Student: The target is a bacterial GNAT family acetyltransferase, or possibly one domain of it.

Target sequence: MYYAVVNILDYIELIGEESVVDVLSGFSCPKNKEIENFVRNNAVEFAKRKMSITYLLLDEYSRVLAIFAITHKAVQIWGKNLSSTLQKKIQRYAQKNEKTDEYALSAFLIGQFGKNYQHKDAPVPDGGKMMEAVLTILKHVQREIGGGVVYLECEEKPELLNFYQNEKNRFRKFGERLSEKENVNYIQMLRIL

The starting design is a 63-residue minibinder: MTIILLELPGFEDDDADEFAEDLRRRGINVKVVPQGPGEAMLIFERPEDAEKFRRLYREERRR

Predicted complex (target, then binder):
Amino acid sequence: MYYAVVNILDYIELIGEESVVDVLSGFSCPKNKEIENFVRNNAVEFAKRKMSITYLLLDEYSRVLAIFAITHKAVQIWGKNLSSTLQKKIQRYAQKNEKTDEYALSAFLIGQFGKNYQHKDAPVPDGGKMMEAVLTILKHVQREIGGGVVYLECEEKPELLNFYQNEKNRFRKFGERLSEKENVNYIQMLRIL
Amino acid sequence: MTIILLELPGFEDDDADEFAEDLRRRGINVKVVPQGPGEAMLIFERPEDAEKFRRLYREERRR
Repeated sequence: MYYAVVNILDYIELIGEESVVDVLSGFSCPKNKEIENFVRNNAVEFAKRKMSITYLLLDEYSRVLAIFAITHKAVQIWGKNLSSTLQKKIQRYAQKNEKTDEYALSAFLIGQFGKNYQHKDAPVPDGGKMMEAVLTILKHVQREIGGGVVYLECEEKPELLNFYQNEKNRFRKFGERLSEKENVNYIQMLRIL
Repeated sequence: MTIILLELPGFEDDDADEFAEDLRRRGINVKVVPQGPGEAMLIFERPEDAEKFRRLYREERRR
């Protein structure tokens, strides 16, 4: 068996935009309605505008089993939240503002990372394999345009934190934010690419 | 680029070069990255090569 990790823009070229929109309208993520809404309503348009690029994990029957979305974004990182070792690595990409104790840099952002629950009987690769695909794509982009920091935000759930912070993924917390719109506390995590 | 996460029982890491060469002989340009027993990551620069692989895979399973 296999899963194909396909850029949504390439998939649009292959089967047409209307077909992609129709396929994504069935995407289901009860565990995270923000991801569900993004995939159903925003992914195609954001990719067309080059604001964020969604990748589809297709099985051998062309069912969408999972997605992730990547982009780049300016981020402020408070130095007090980082280990001295991690600060030394980040200093390759940004100088610290000594008045605010913050680094300002352009980072790669994993904006969406989720499984589709629409197809109950379809096996989906574990999140570790999905992350390896993300990092493979980002290293390819890094070779062309530079950049060295990857970040993401996730809900404060033990299983998510354990996944992102494990030995393979190596993300480390650098902050928190409250989304007043969603009324959810997000944990902000980064790693060096 | 297009990536295929392949599960292929019996595949070993040292099969990767031969597998890539067999695919190249069939007109499919691919990089094969072994991922442990029975697993590989296929990296395609062109979407067309990934689609050729998907078609070949379907045909091999019918036989």

Where does it sit?

Tutor: Its first strand pairs with the target's N-terminal strand, M1 to V5. Binder side chains also meet a target helix, from K129 to H140, and the loop around target E60. All structures and binding outcomes here are computed, not measured.

Student: Would F53V make a stronger or a weaker candidate than the starting design?

Tutor: Weaker, by prediction. Neither side chain keeps a lasting hold on the target from this spot in the binder's second helix. Neighbouring binder R54 loses its hydrogen bond to the target's D59 backbone, so the effect may be indirect.

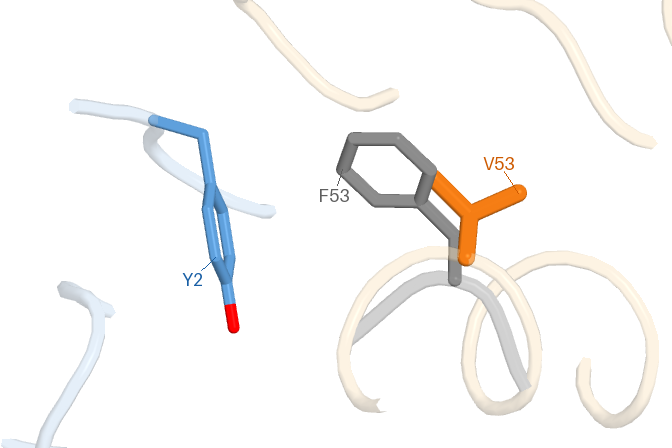
F53V near target Y2, with the old side chain gray, the new one orange and target residues blue. Dashes in these pictures mark polar contacts in a single prediction; the text counts only contacts that most of the models share.

Student: Is R54E, next along that helix, an improvement or a regression?

Tutor: A predicted improvement, and it becomes the running best. Arginine lies against target Y2 and hydrogen-bonds to Y2, S62 and the D59 backbone. Glutamate keeps only the Y2 interactions, which suit a carboxylate able to accept a tyrosine's hydrogen bond. The contacts alone don't explain the gain.

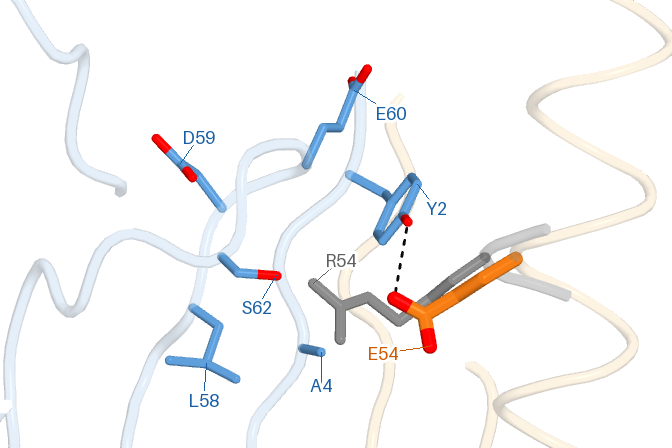
R54E with target Y2, D59, E60 and S62.

Student: Is Y57M favourable for binding?

Tutor: No, it is predicted to be strongly unfavourable. Binder Y57, also in the second helix, rests against target Y2 and hydrogen-bonds to the target's M1 backbone. Methionine still reaches Y2, but has no hydroxyl, and the bond disappears.

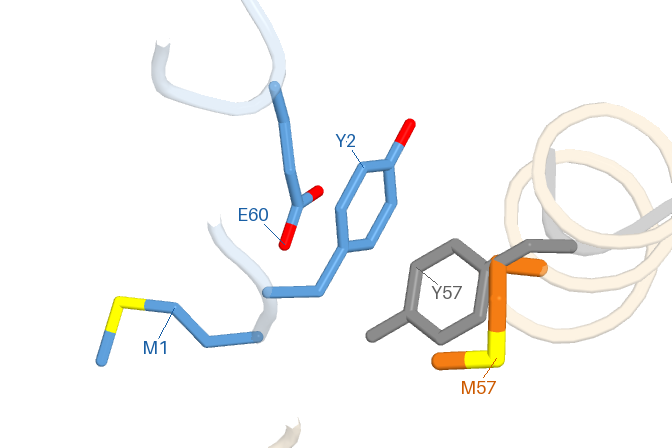
Y57M with target M1, Y2 and E60.

Student: Would M1F, at the binder's N-terminus, be stronger or weaker?

Tutor: Much weaker, the model suggests. Methionine lies against target I137 and H140, and phenylalanine adds T136. However, binder I3 loses target A133, and binder Y57 loses its bond to the target backbone. The rigid ring may shift how the binder sits.

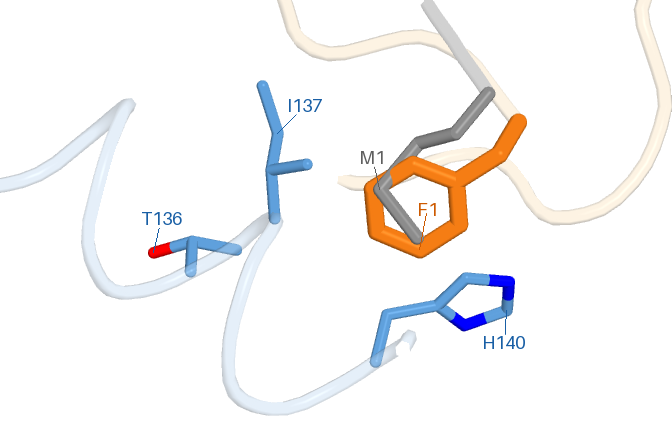
M1F with target T136, I137 and H140.

Student: Does L5N in the first strand improve on the running best, or regress?

Tutor: It regresses in the prediction. Asparagine retains leucine's backbone pairing and contact with target Y3, and adds a hydrogen bond to the target's M1 backbone. But binder E7 loses its own backbone pairing with that residue, so a polar group here may disturb the paired strands.

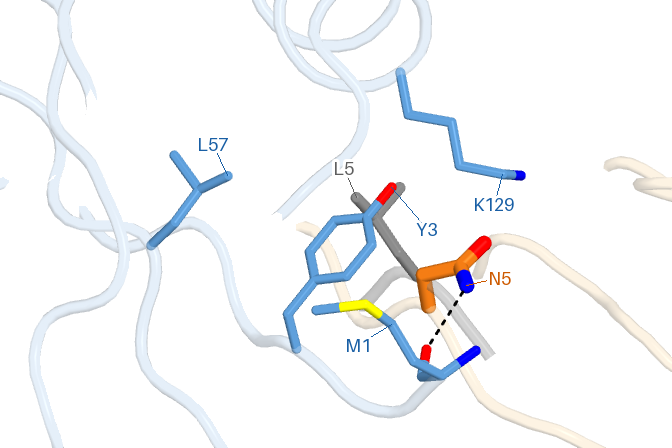
L5N with target M1, Y3 and K129.

Student: Is M1V a favourable substitution?

Tutor: No, it is computed to be unfavourable. Valine keeps target H140 but loses I137. Taken with the phenylalanine result, this suggests that the binder's first position benefits from both reach and flexibility.

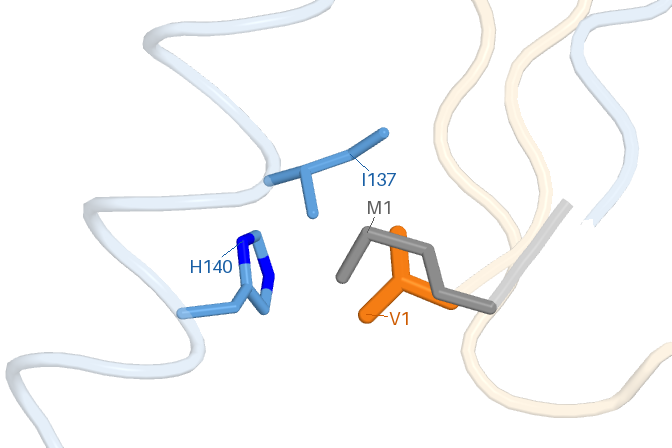
M1V with target I137 and H140.

Student: Would I3W give a stronger or a weaker candidate?

Tutor: A far weaker one, as modelled. Binder I3 pairs with target V5 through its backbone and nestles among V5, A133, T136 and I137. Tryptophan trades A133 for H140, while binder M1 loses target I137. The ring is probably too bulky for this hydrophobic spot between strand and helix.

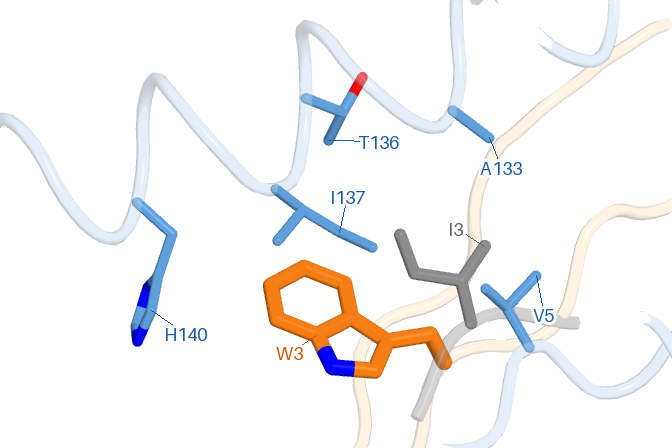
I3W with target V5, A133, T136, I137 and H140.

Student: Is Y57E an improvement or a regression?

Tutor: A large predicted regression. Like methionine, glutamate stays against target Y2 but gives up the hydrogen bond to the target's M1 backbone. Polarity alone is apparently not enough; tyrosine's ring and hydroxyl may both matter.

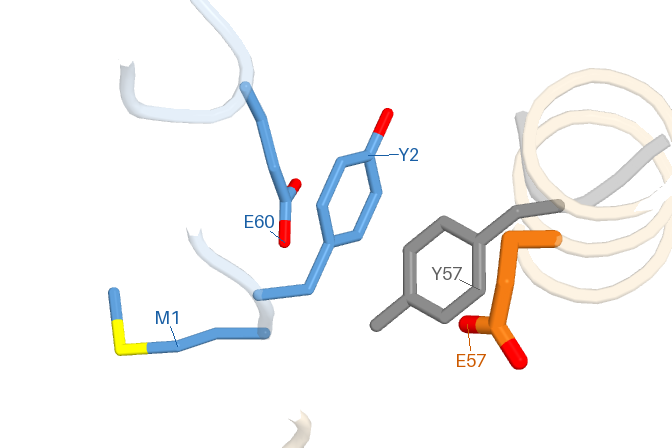
Y57E with target M1, Y2 and E60.

Student: Does L5H favour binding?

Tutor: No, it is expected to be very unfavourable. Histidine keeps leucine's interactions with target Y3, touches K129 and hydrogen-bonds to the target's M1 backbone. As with asparagine, binder E7 loses its backbone pairing, binder M41 loses target T136, and binder E54 no longer lies against target Y2. The new polar contact seems to come at its neighbours' expense.

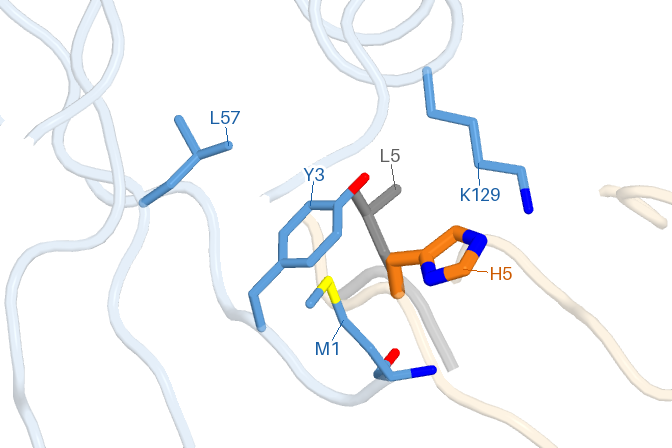
L5H with target M1, Y3 and K129.

Student: Would I3M be stronger or weaker?

Tutor: Far weaker, according to the prediction. Methionine meets the same target residues as isoleucine, so its own contacts don't explain the drop. Elsewhere, binder I43 loses target T136, binder E54 stops resting against target Y2, and binder Y57 loses its bond to the target backbone. An unbranched chain may seat the strand differently.

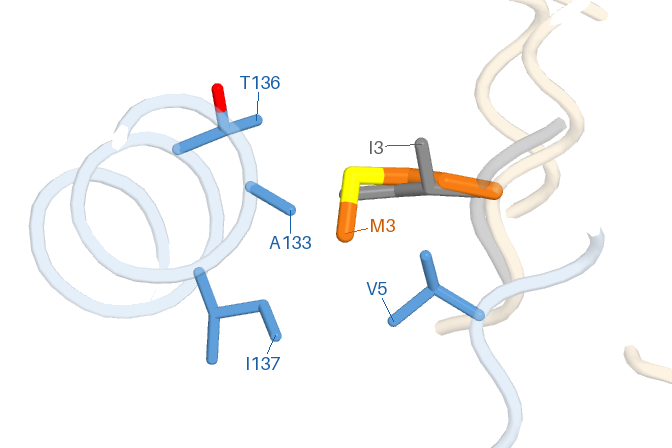
I3M with target V5, A133, T136 and I137.

Student: Is E39S, in the third strand, an improvement or a regression?

Tutor: An improvement in the model, so it joins R54E in the running best. Glutamate forms a salt bridge with target K129, whereas serine hydrogen-bonds to the lysine and sits against it. Binder L5 and Q35 also gain contact with K129, and binder M1 with target T136. The small side chain may let the binder settle closer to the helix.

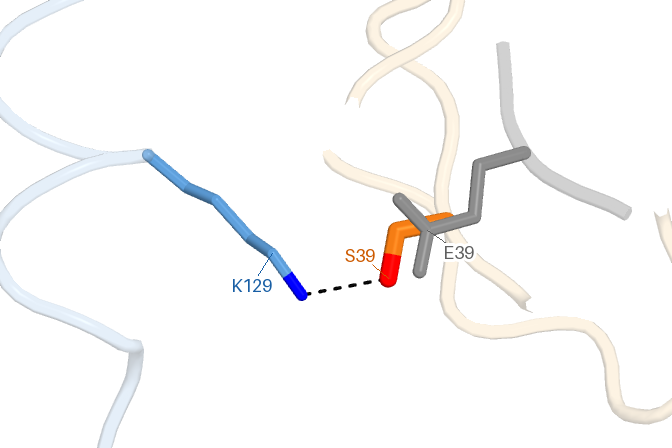
E39S with target K129.

Student: With that serine in place, is I3W favourable?

Tutor: No, it is again predicted to be strongly unfavourable. Tryptophan reaches target H140 but gives up A133 and T136, and binder M1 loses target T136 and I137. Crowding remains the likely cause.

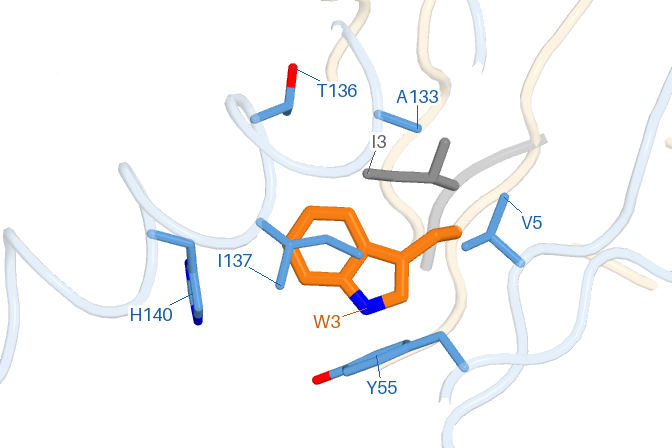
I3W with target V5, A133, T136, I137 and H140.

Student: Would R61Q, near the end of the second helix, be stronger or weaker?

Tutor: Neither; predicted binding is about equal, and the running best stays unchanged. Arginine forms a salt bridge with target E60, while glutamine makes no persistent contact. That charge pair seems to contribute little, perhaps because it is exposed to water.

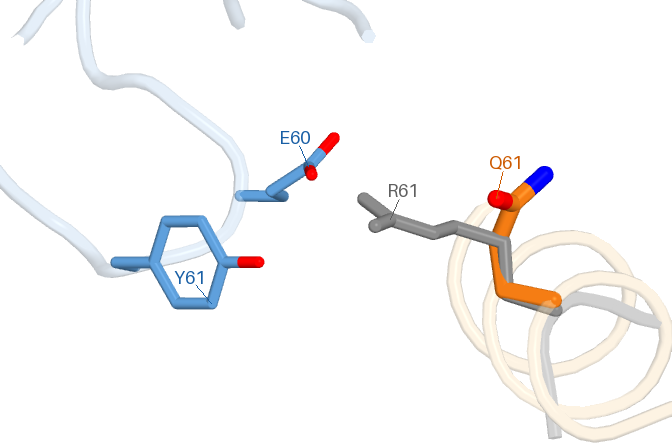
R61Q with target E60 and Y61.

Student: Is S39Q an improvement or a regression?

Tutor: A regression, as computed. Glutamine only grazes target K129, losing serine's hydrogen bond. Binder E7 also loses its salt bridge to that lysine, and binder M41 loses target E132. Glutamine and glutamate both trail serine, which suggests that small size matters here.

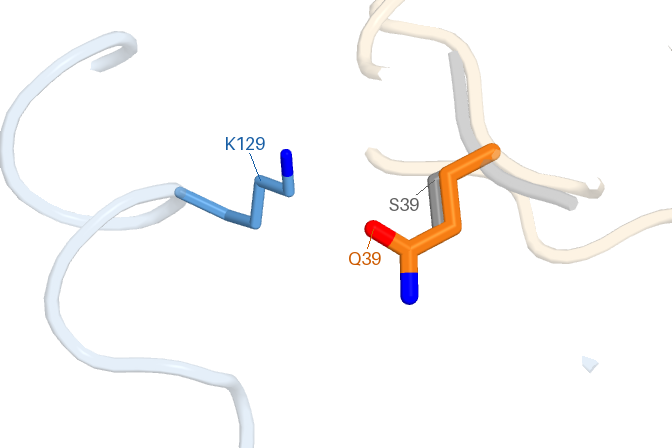
S39Q with target K129.

Student: Is I3L favourable?

Tutor: It is predicted to be neutral, so isoleucine stays. Leucine preserves the backbone pairing and the contacts with target V5, A133, T136 and I137, although binder I43 loses T136. Set beside methionine and tryptophan, it points to a preference for a medium-sized, branched hydrophobic side chain.

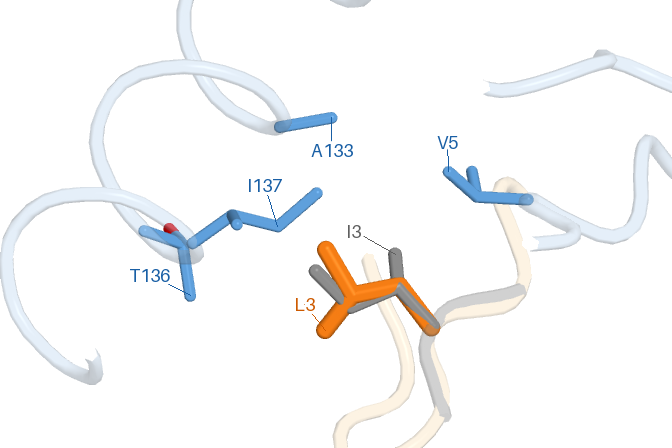
I3L with target V5, A133, T136 and I137.

Student: Would M41N, in the third strand, be stronger or weaker?

Tutor: Much weaker, the prediction indicates. Methionine stretches across target E132, A133 and T136. Asparagine merely brushes E132, and binder Q35 loses its hydrogen bond to that residue. A short polar side chain presumably leaves this patch of helix uncovered.

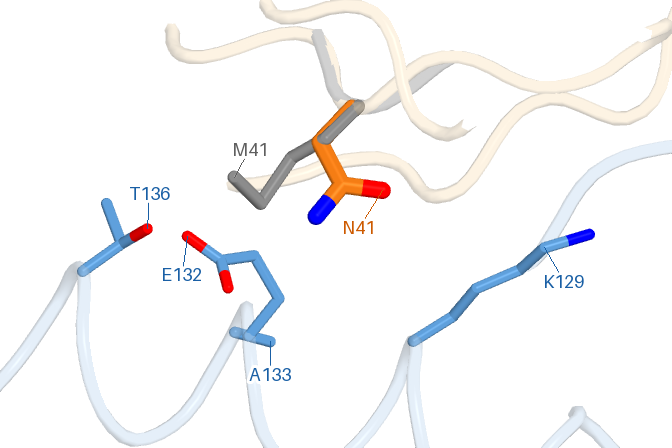
M41N with target E132, A133 and T136.

Student: Is E54D an improvement or a regression?

Tutor: A modelled regression. Aspartate keeps the hydrogen bond to target Y2 but no longer lies against it. Binder I3, I4 and L5 also lose target A133, A4 and K129, respectively. The charge is unchanged, so glutamate's extra methylene probably supplies useful reach.

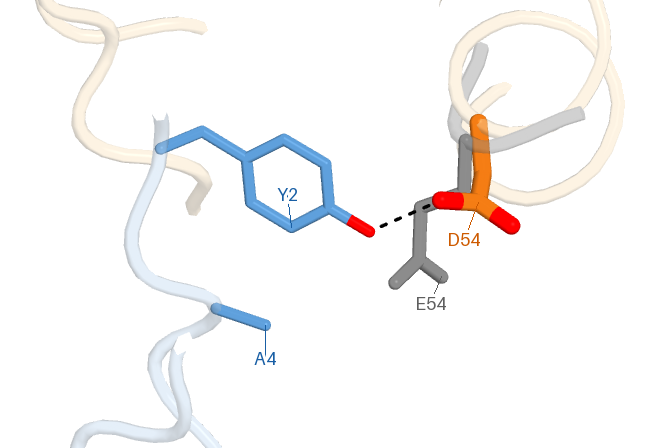
E54D with target Y2 and A4.

Student: Which design is best overall?

Tutor: The one carrying R54E and E39S. It is predicted to bind far better than the starting design, with a confidently modelled interface.

Final sequence: MTIILLELPGFEDDDADEFAEDLRRRGINVKVVPQGPGSAMLIFERPEDAEKFERLYREERRR

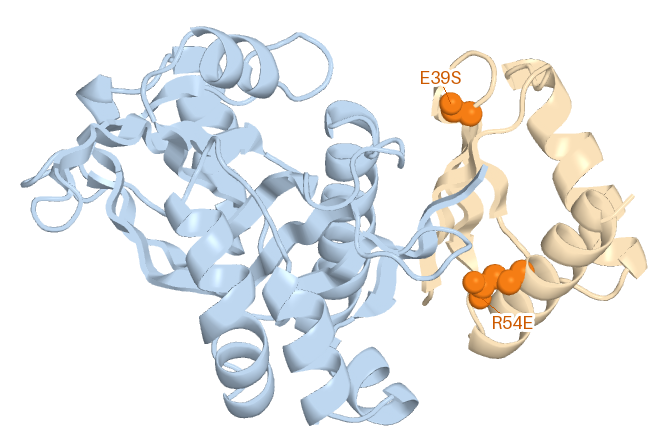
The final complex, with the target pale blue, the binder pale orange and the side chains changed by R54E and E39S as orange spheres.

Student: What does this target want from a binder?

Tutor: The predictions favour a strand whose backbone pairs through binder positions 3, 5 and 7 with target V5, Y3 and M1. Position 3 suits isoleucine or leucine, and position 5 favours leucine over the polar residues tried. Flexible methionines at binder 1 and 41 cover the target helix from E132 to H140.

Around target K129, they favour a small hydrogen-bonding serine at binder 39, alongside the salt bridge from binder E7. Around target Y2, they favour glutamate at binder 54 and tyrosine at 57, which also bonds to the target's M1 backbone. The salt bridge from binder 61 looks dispensable.

They argue against a bulky ring or short side chain at binder 1, tryptophan or methionine at 3, longer polar residues at 39, and replacing Y57 or shortening M41, F53 or E54. An added contact is no assurance of better predicted binding when neighbouring residues lose theirs.